The target was the PTS system N,N'-diacetylchitobiose-specific EIIA component from Pseudomonadota: MFDLDKIVDDVQPTDELEDVVMGLIINAGQARSLAYKALKHAKTGDFAQAEELMAQSRKALNEAHLVQTQLIEADQGEGKTRVTLVLVHAQDHLMNAMLARELISELIELHQKIS

The starting design was an 80-residue minibinder: DRYKEKFLRKIRELSVVPMSEDILDFGAEAYDLFVEKEKPKGYSDKTIFFLFLFTLADNGLFAVDDPEEGLEKFREILAQ

Here is the predicted structure of the unmutated complex.
Amino acid sequence: MFDLDKIVDDVQPTDELEDVVMGLIINAGQARSLAYKALKHAKTGDFAQAEELMAQSRKALNEAHLVQTQLIEADQGEGKTRVTLVLVHAQDHLMNAMLARELISELIELHQKIS
Amino acid sequence: DRYKEKFLRKIRELSVVPMSEDILDFGAEAYDLFVEKEKPKGYSDKTIFFLFLFTLADNGLFAVDDPEEGLEKFREILAQ
């Protein structure tokens, strides 16, 4: 029988990188969630709350960028950082959160103009 | 559960908004529901843990307004 636990564990990060990857996912997830929450408030005309939630979203992205910078520094551009599928997917979430926040910012501005 | 404790500690540490016990209780219950569904599939605890985090991220569940509403949404996601 094929041992799924063994195969999946081979692509998982080490314990130290595990904490870094967890932080990336949490920060990216918060950023995206807060931006969508801000859009909900903008749709009902509560632009003050939308602005606060977008600031909190930016704070979460800033924390993730600090972690990204640390990973780049540790890698030295020479591949010293082990790249796992979980790390790659966490980076996908971060990039998506960044784009989602920028697009939501434009949608909030549109709602302000039509309200 | 070591991953459950790690999750709850880390979300409290990294939250950019104030954490309430109600939000933490949502996270704890959501984790237990996810493990209950995924564990029988034969995945390791570490795999289930990261899949849980990605599921929360994919569905906007890191910034819930109402923990009971968030949990209802999470149950619906798991039923799909």

The site lay on the target's helices. Its hydrophobic patch of V21, M22, I25 and I26 adjoined V86, H89, A90 and H93, with acidic E18 and D19 at one end and Q30, R32, S33 and K37 toward the other. Every structure and outcome here was predicted, and none was measured. Each step made replacements in the working design, the best binder up to that point.

## Step 1: A57W

A57, in the binder's third helix, only grazed target I25, G29, R32 and H93. With tryptophan there, predicted affinity fell sharply, and the replacement was dropped. The ring reached target A28 and N96, but binder L14 and F62 lost backbone hydrogen bonds to the target, suggesting that its bulk displaced other parts of the interface.

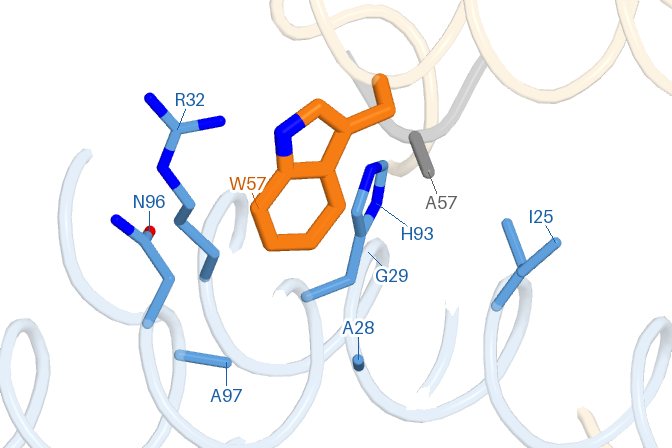
A57W near target G29, R32 and H93, with the old side chain gray, the new one orange and target residues blue. Here and below, any dashes link polar atoms that lie close in one sampled model; the description keeps to bonds found in a majority of the models.

## Step 2: V16Y

The binder's loop residue V16 lay against target Q56, K59 and A60 and made a backbone hydrogen bond to Q30. Tyrosine left predicted affinity about level, so valine stayed. Y16 hydrogen-bonded to target N27 and reached L34 and E63, but the loss of backbone bonds to Q30 may have cancelled those gains.

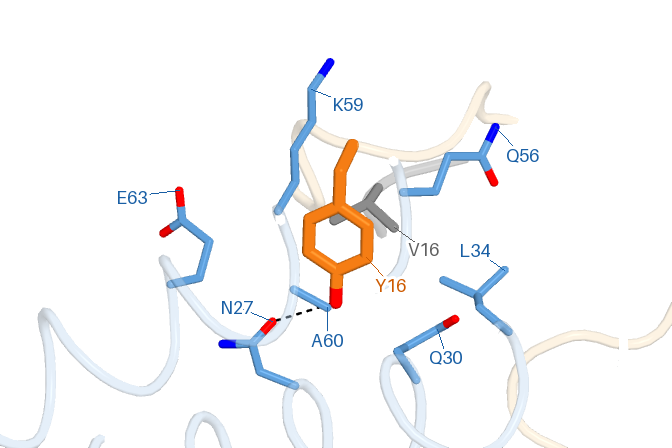
V16Y among target N27, Q30, K59 and E63.

## Step 3: L51E/A57S

Binder L51 had no lasting contact with the target, while A57 sat loosely beside target H93. Predicted affinity increased, and the pair entered the working design. S57 formed a hydrogen bond to that histidine, and E51 stayed out of contact. A small hydroxyl finding a polar partner is a plausible explanation, though neither replacement was tested alone.

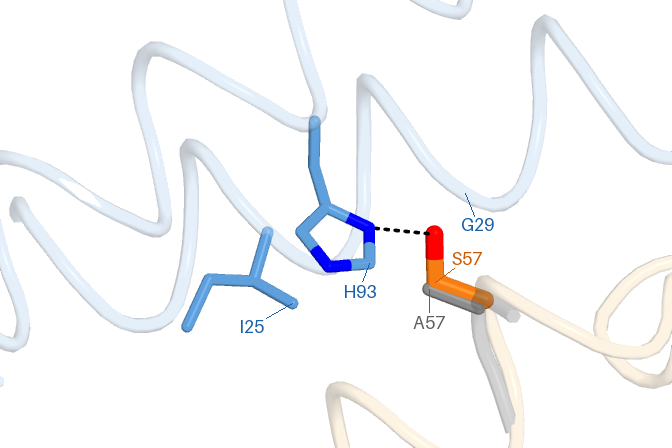
A57S beside target I25, G29 and H93.

## Step 4: V16Y/F54I

Binder V16 bordered target Q30, K59 and A60, and F54 nestled among target I25, V86, H89, A90 and H93. A large fall in predicted affinity ruled the pair out. Y16 made the same contacts as in step 2, whereas I54 only brushed the target. Since V16Y alone had been neutral, losing the aromatic ring was the likelier cause.

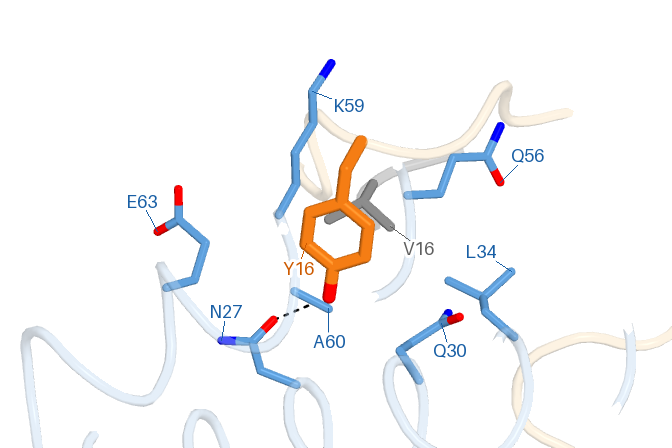
V16Y with target N27, Q30, L34 and A60.

## Step 5: M19I

M19, in a binder loop, had no steady partner on the target. Predicted affinity hardly moved with isoleucine, and methionine was retained. I19 also stayed clear of the target, which probably explains the indifference despite some contact shifts elsewhere.

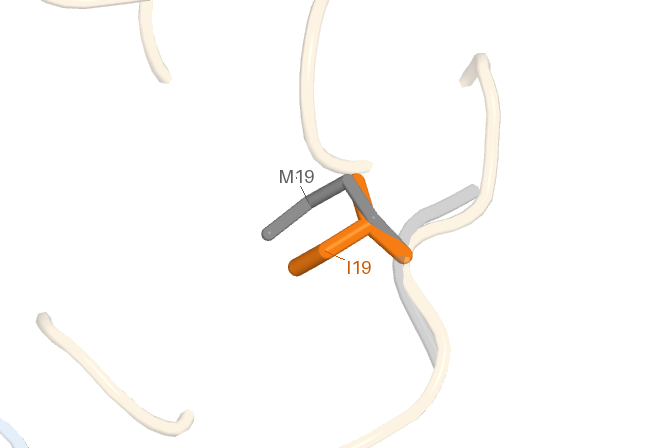
M19I, with no target residue close enough to draw.

## Step 6: V17T/F62P

Binder V17 touched target Q56, while F62 covered target I26, G29 and Q30 and made a backbone hydrogen bond to S33. Predicted affinity decreased steeply, and both replacements were discarded. The new residues made only faint contacts, and the bond from position 62 disappeared. Proline lacks both an aromatic face and a backbone NH, making it the stronger suspect, although T17 may have contributed.

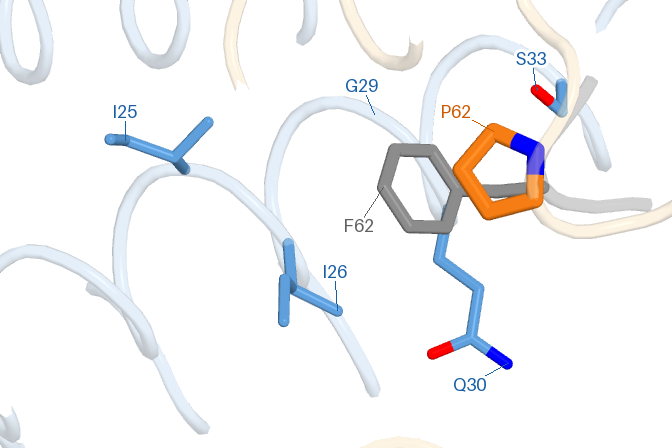
F62P next to target I26, G29, Q30 and S33.

## Step 7: F54I/A63F

Binder F54 occupied the patch around target I25 and H89, and A63 rested on target S33 and L34. This pair lowered predicted affinity greatly and was rejected. I54 held on to only target H89, while F63 met target Q30 instead of alanine's partners. Branched isoleucine probably could not cover the surface that a flat ring had, but the added bulk at 63 could also have hurt.

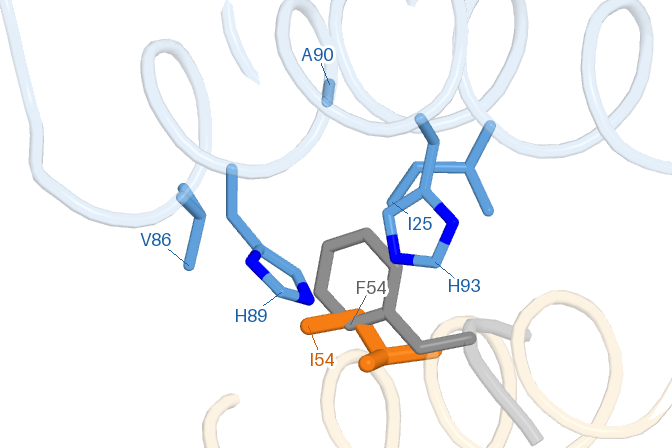
F54I facing target I25, V86, H89, A90 and H93.

## Step 8: F7L

F7, in the binder's first helix, made only glancing contact with target M22. Predicted affinity fell with leucine, so F7 remained. L7 had no steady target contact, binder R2 lost a salt bridge to target E18, and binder K10 left target I26. The ring may have helped position the helix.

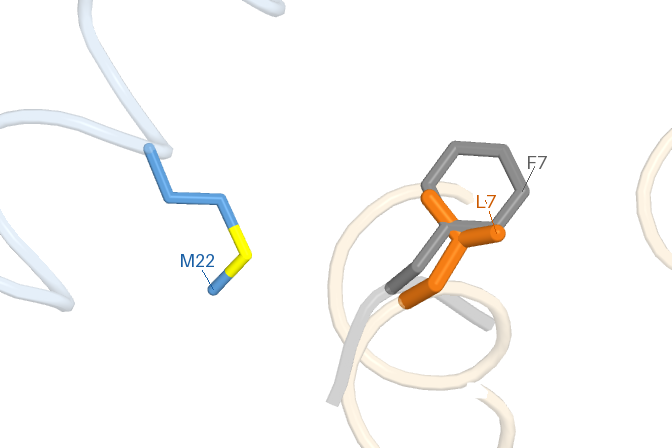
F7L near target M22.

## Step 9: L14H/D65E

Binder L14 touched target G23 and I26, with a backbone hydrogen bond to Q30, and D65 formed a salt bridge with target K37. The result was a decrease in predicted affinity, and neither replacement was kept. E65 preserved the salt bridge. H14 hydrogen-bonded to target N27 but gave up I26, so trading a hydrophobic contact for a polar one may have been the cost.

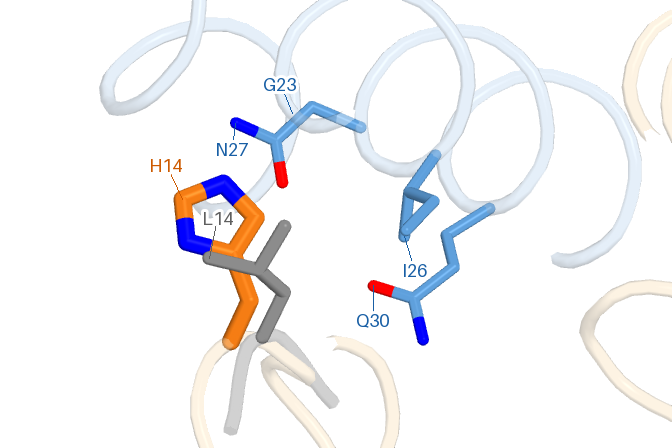
L14H beside target G23, I26, N27 and Q30.

## Step 10: L14V

Binder L14, still against target G23 and I26, next became valine. Predicted affinity rose, and V14 joined the working design. It kept both contacts, and its backbone bonded to target N27 in place of Q30. Binder S15 now hydrogen-bonded to target Q30, I11 reached target I26, and K10 paired with target D19. The shorter hydrophobic side chain seems to have let this helix settle differently, outweighing salt bridges lost by binder R2 and K6.

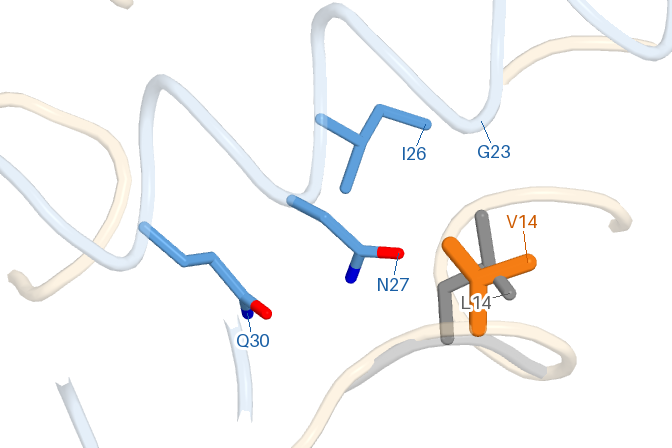
L14V with target G23, I26, N27 and Q30.

## Step 11: K6R/V16Y

Binder K6 had a salt bridge to target E18, and V16 met target Q30, K59 and A60. Predicted affinity fell far below that of the working design, which stood. R6 paired with both target E18 and D19, but binder K10 lost D19, Y16 touched only target K59, and V14 lost its bond to target N27. Arginine may have competed with K10, or tyrosine may have fitted less well once V14 was present.

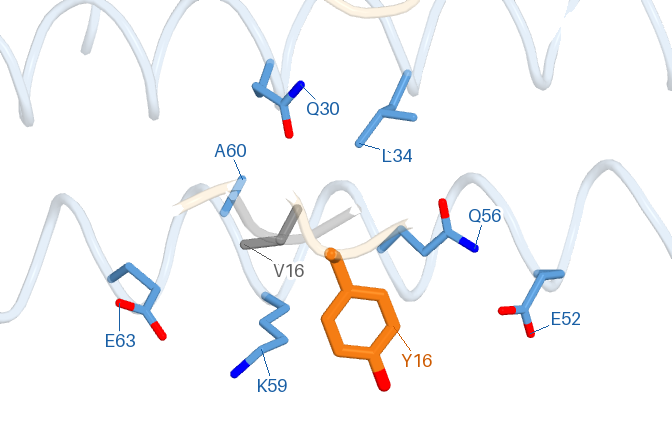
V16Y near target Q30, Q56, K59 and A60.

## Step 12: G60Q

The binder's G60 held target S33 through a backbone hydrogen bond. Glutamine made no clear difference to predicted affinity and was not adopted. It lay against target S33 and Y36 without that bond, perhaps an even exchange.

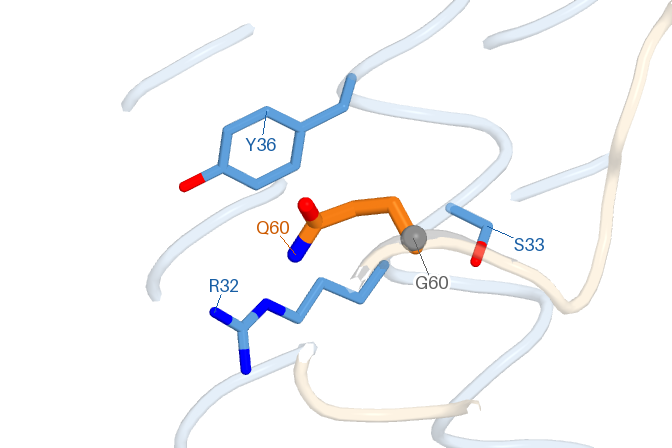
G60Q alongside target R32, S33 and Y36.

## Step 13: K10Y/S57A

Binder K10 stretched over target M22 and I26 and paired with D19, while S57 bonded to target H93. Predicted affinity held roughly steady, and the working design was unchanged. Y10 kept the hydrophobic contacts and hydrogen-bonded to target N27; A57 made a backbone bond to target R32. These bonds, with salt bridges regained by binder R2 and K6, may have offset the lost polar contacts.

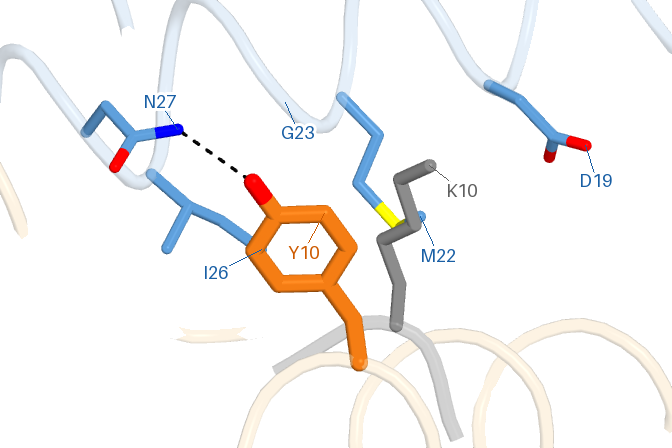
K10Y among target D19, M22, I26 and N27.

## Step 14: K10H/K46R

Binder K10 and K46 formed salt bridges with target D19 and E18, respectively. Replacing them left predicted affinity much the same, so both lysines stayed. H10 still covered target M22 and I26, and R46 hydrogen-bonded to target Q12. Binder R2 and K6 again picked up salt bridges, suggesting that the acidic patch could accept different partners.

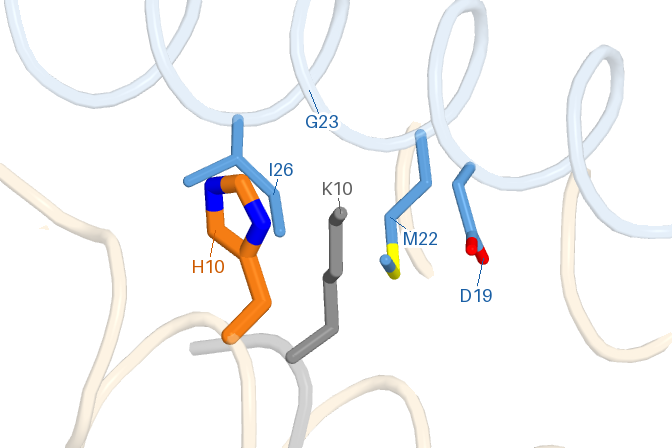
K10H by target D19, M22, G23 and I26.

## Step 15: V17Y

Binder V17 by now leaned on target L34. Predicted affinity decreased with tyrosine, which was set aside. Y17 touched the same leucine, so the contacts do not explain the decline.

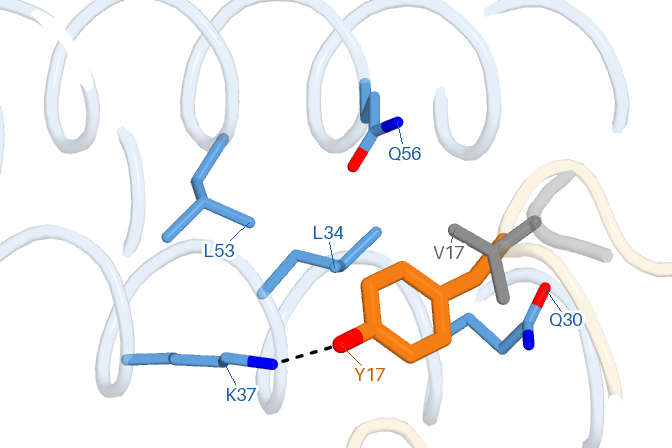
V17Y near target L34, K37 and Q56.

## Step 16: F49S/L53A

In the binder's third helix, F49 contacted target M22, and L53 contacted target M22 and I25. The pair brought a rise in predicted affinity and was carried forward. S49 only skimmed the methionine, but A53 kept both partners, and binder F7 now sat against target M22 and I26. Trimming bulk may have made room for the first helix, though the two replacements' shares cannot be separated.

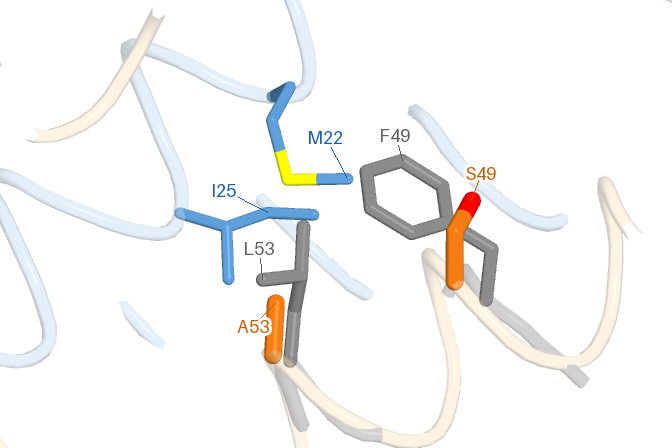
F49S/L53A opposite target M22 and I25.

## Step 17: K10Y/F54I

Binder K10 ran along target D19, M22, G23 and I26, and F54 met target I25, H89, A90 and H93. Predicted affinity fell heavily, and the pair was dropped. Y10 retained only target I26, and I54 lost target A90. Every pair containing F54I had fared badly, which points toward the missing ring, although Y10 also made poorer contact than in step 13.

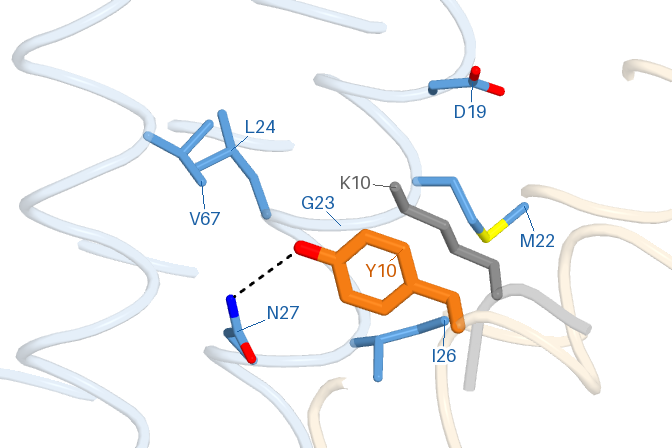
K10Y with target D19, M22, G23 and I26.

## Step 18: F54Y/S57T

Binder F54 and S57 shared target H93, the ring resting against it and the serine hydrogen-bonding to it. There was a large decrease in predicted affinity, and the working design was retained. Y54 bonded to the backbone of target V86 but lost A90, while T57 touched target G29 and H93 without serine's bond. Binder D58 and G60 also lost backbone bonds to the target, so even these small additions may have crowded the site.

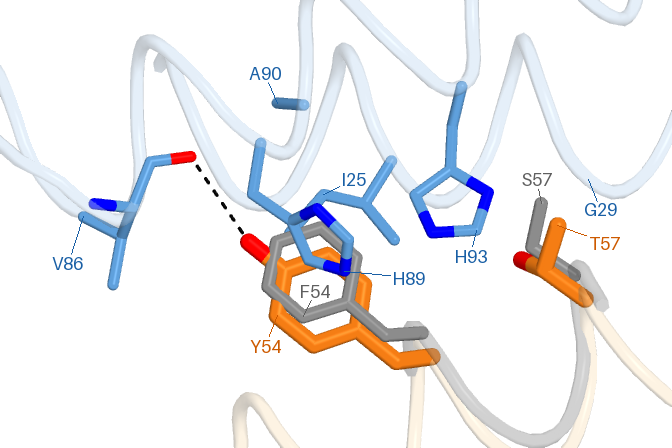
F54Y/S57T among target I25, G29, V86, H89 and H93.

## The final design

The best design overall carried L14V/F49S/L51E/L53A/A57S, with predicted affinity far above that of the start: DRYKEKFLRKIREVSVVPMSEDILDFGAEAYDLFVEKEKPKGYSDKTISFEFAFTLSDNGLFAVDDPEEGLEKFREILAQ

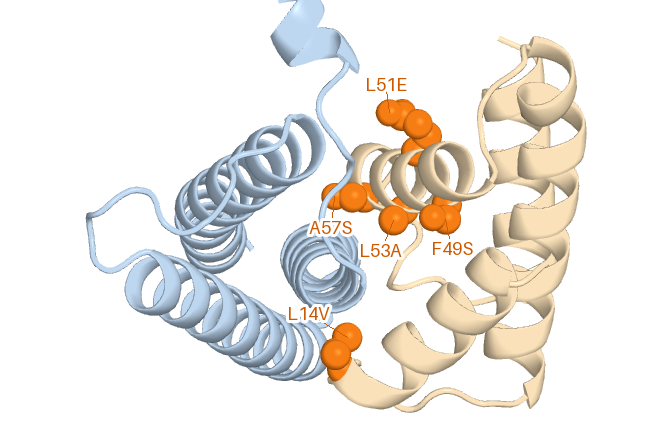
The final complex, with the target pale blue, the binder pale orange and side chains that differ from the start as orange spheres.

The predictions favored a binder that covered target M22, I25 and I26 with phenylalanines at 7, 50, 54 and 62. F50 was never varied, and F54 and F62 changed only in pairs, but all those pairs did much worse. Around the rings, the preference was for compact side chains: valine at 14, serine at 49 together with alanine at 53, and serine at 57 facing target H93, where alanine was also tolerated alongside K10Y.

At the polar margins, the favored binder hydrogen-bonded to target N27 and Q30 through positions 14 to 16, and to target S33 through the backbone of 60 to 62. Its K10 and K46 met target D19 and E18, although those lysines appeared replaceable, and its D58 and D65 met target R32 and K37.

On the binder, the predictions argued against tryptophan at 57, leucine at 7 and tyrosine at 17. With less certainty about the residue responsible, they also disfavored isoleucine or tyrosine at 54, proline at 62, histidine at 14 and the K6R/V16Y pair. Overall, they favored keeping those phenylalanines and giving them room, with small neighbors that preserved hydrogen bonding along the backbone.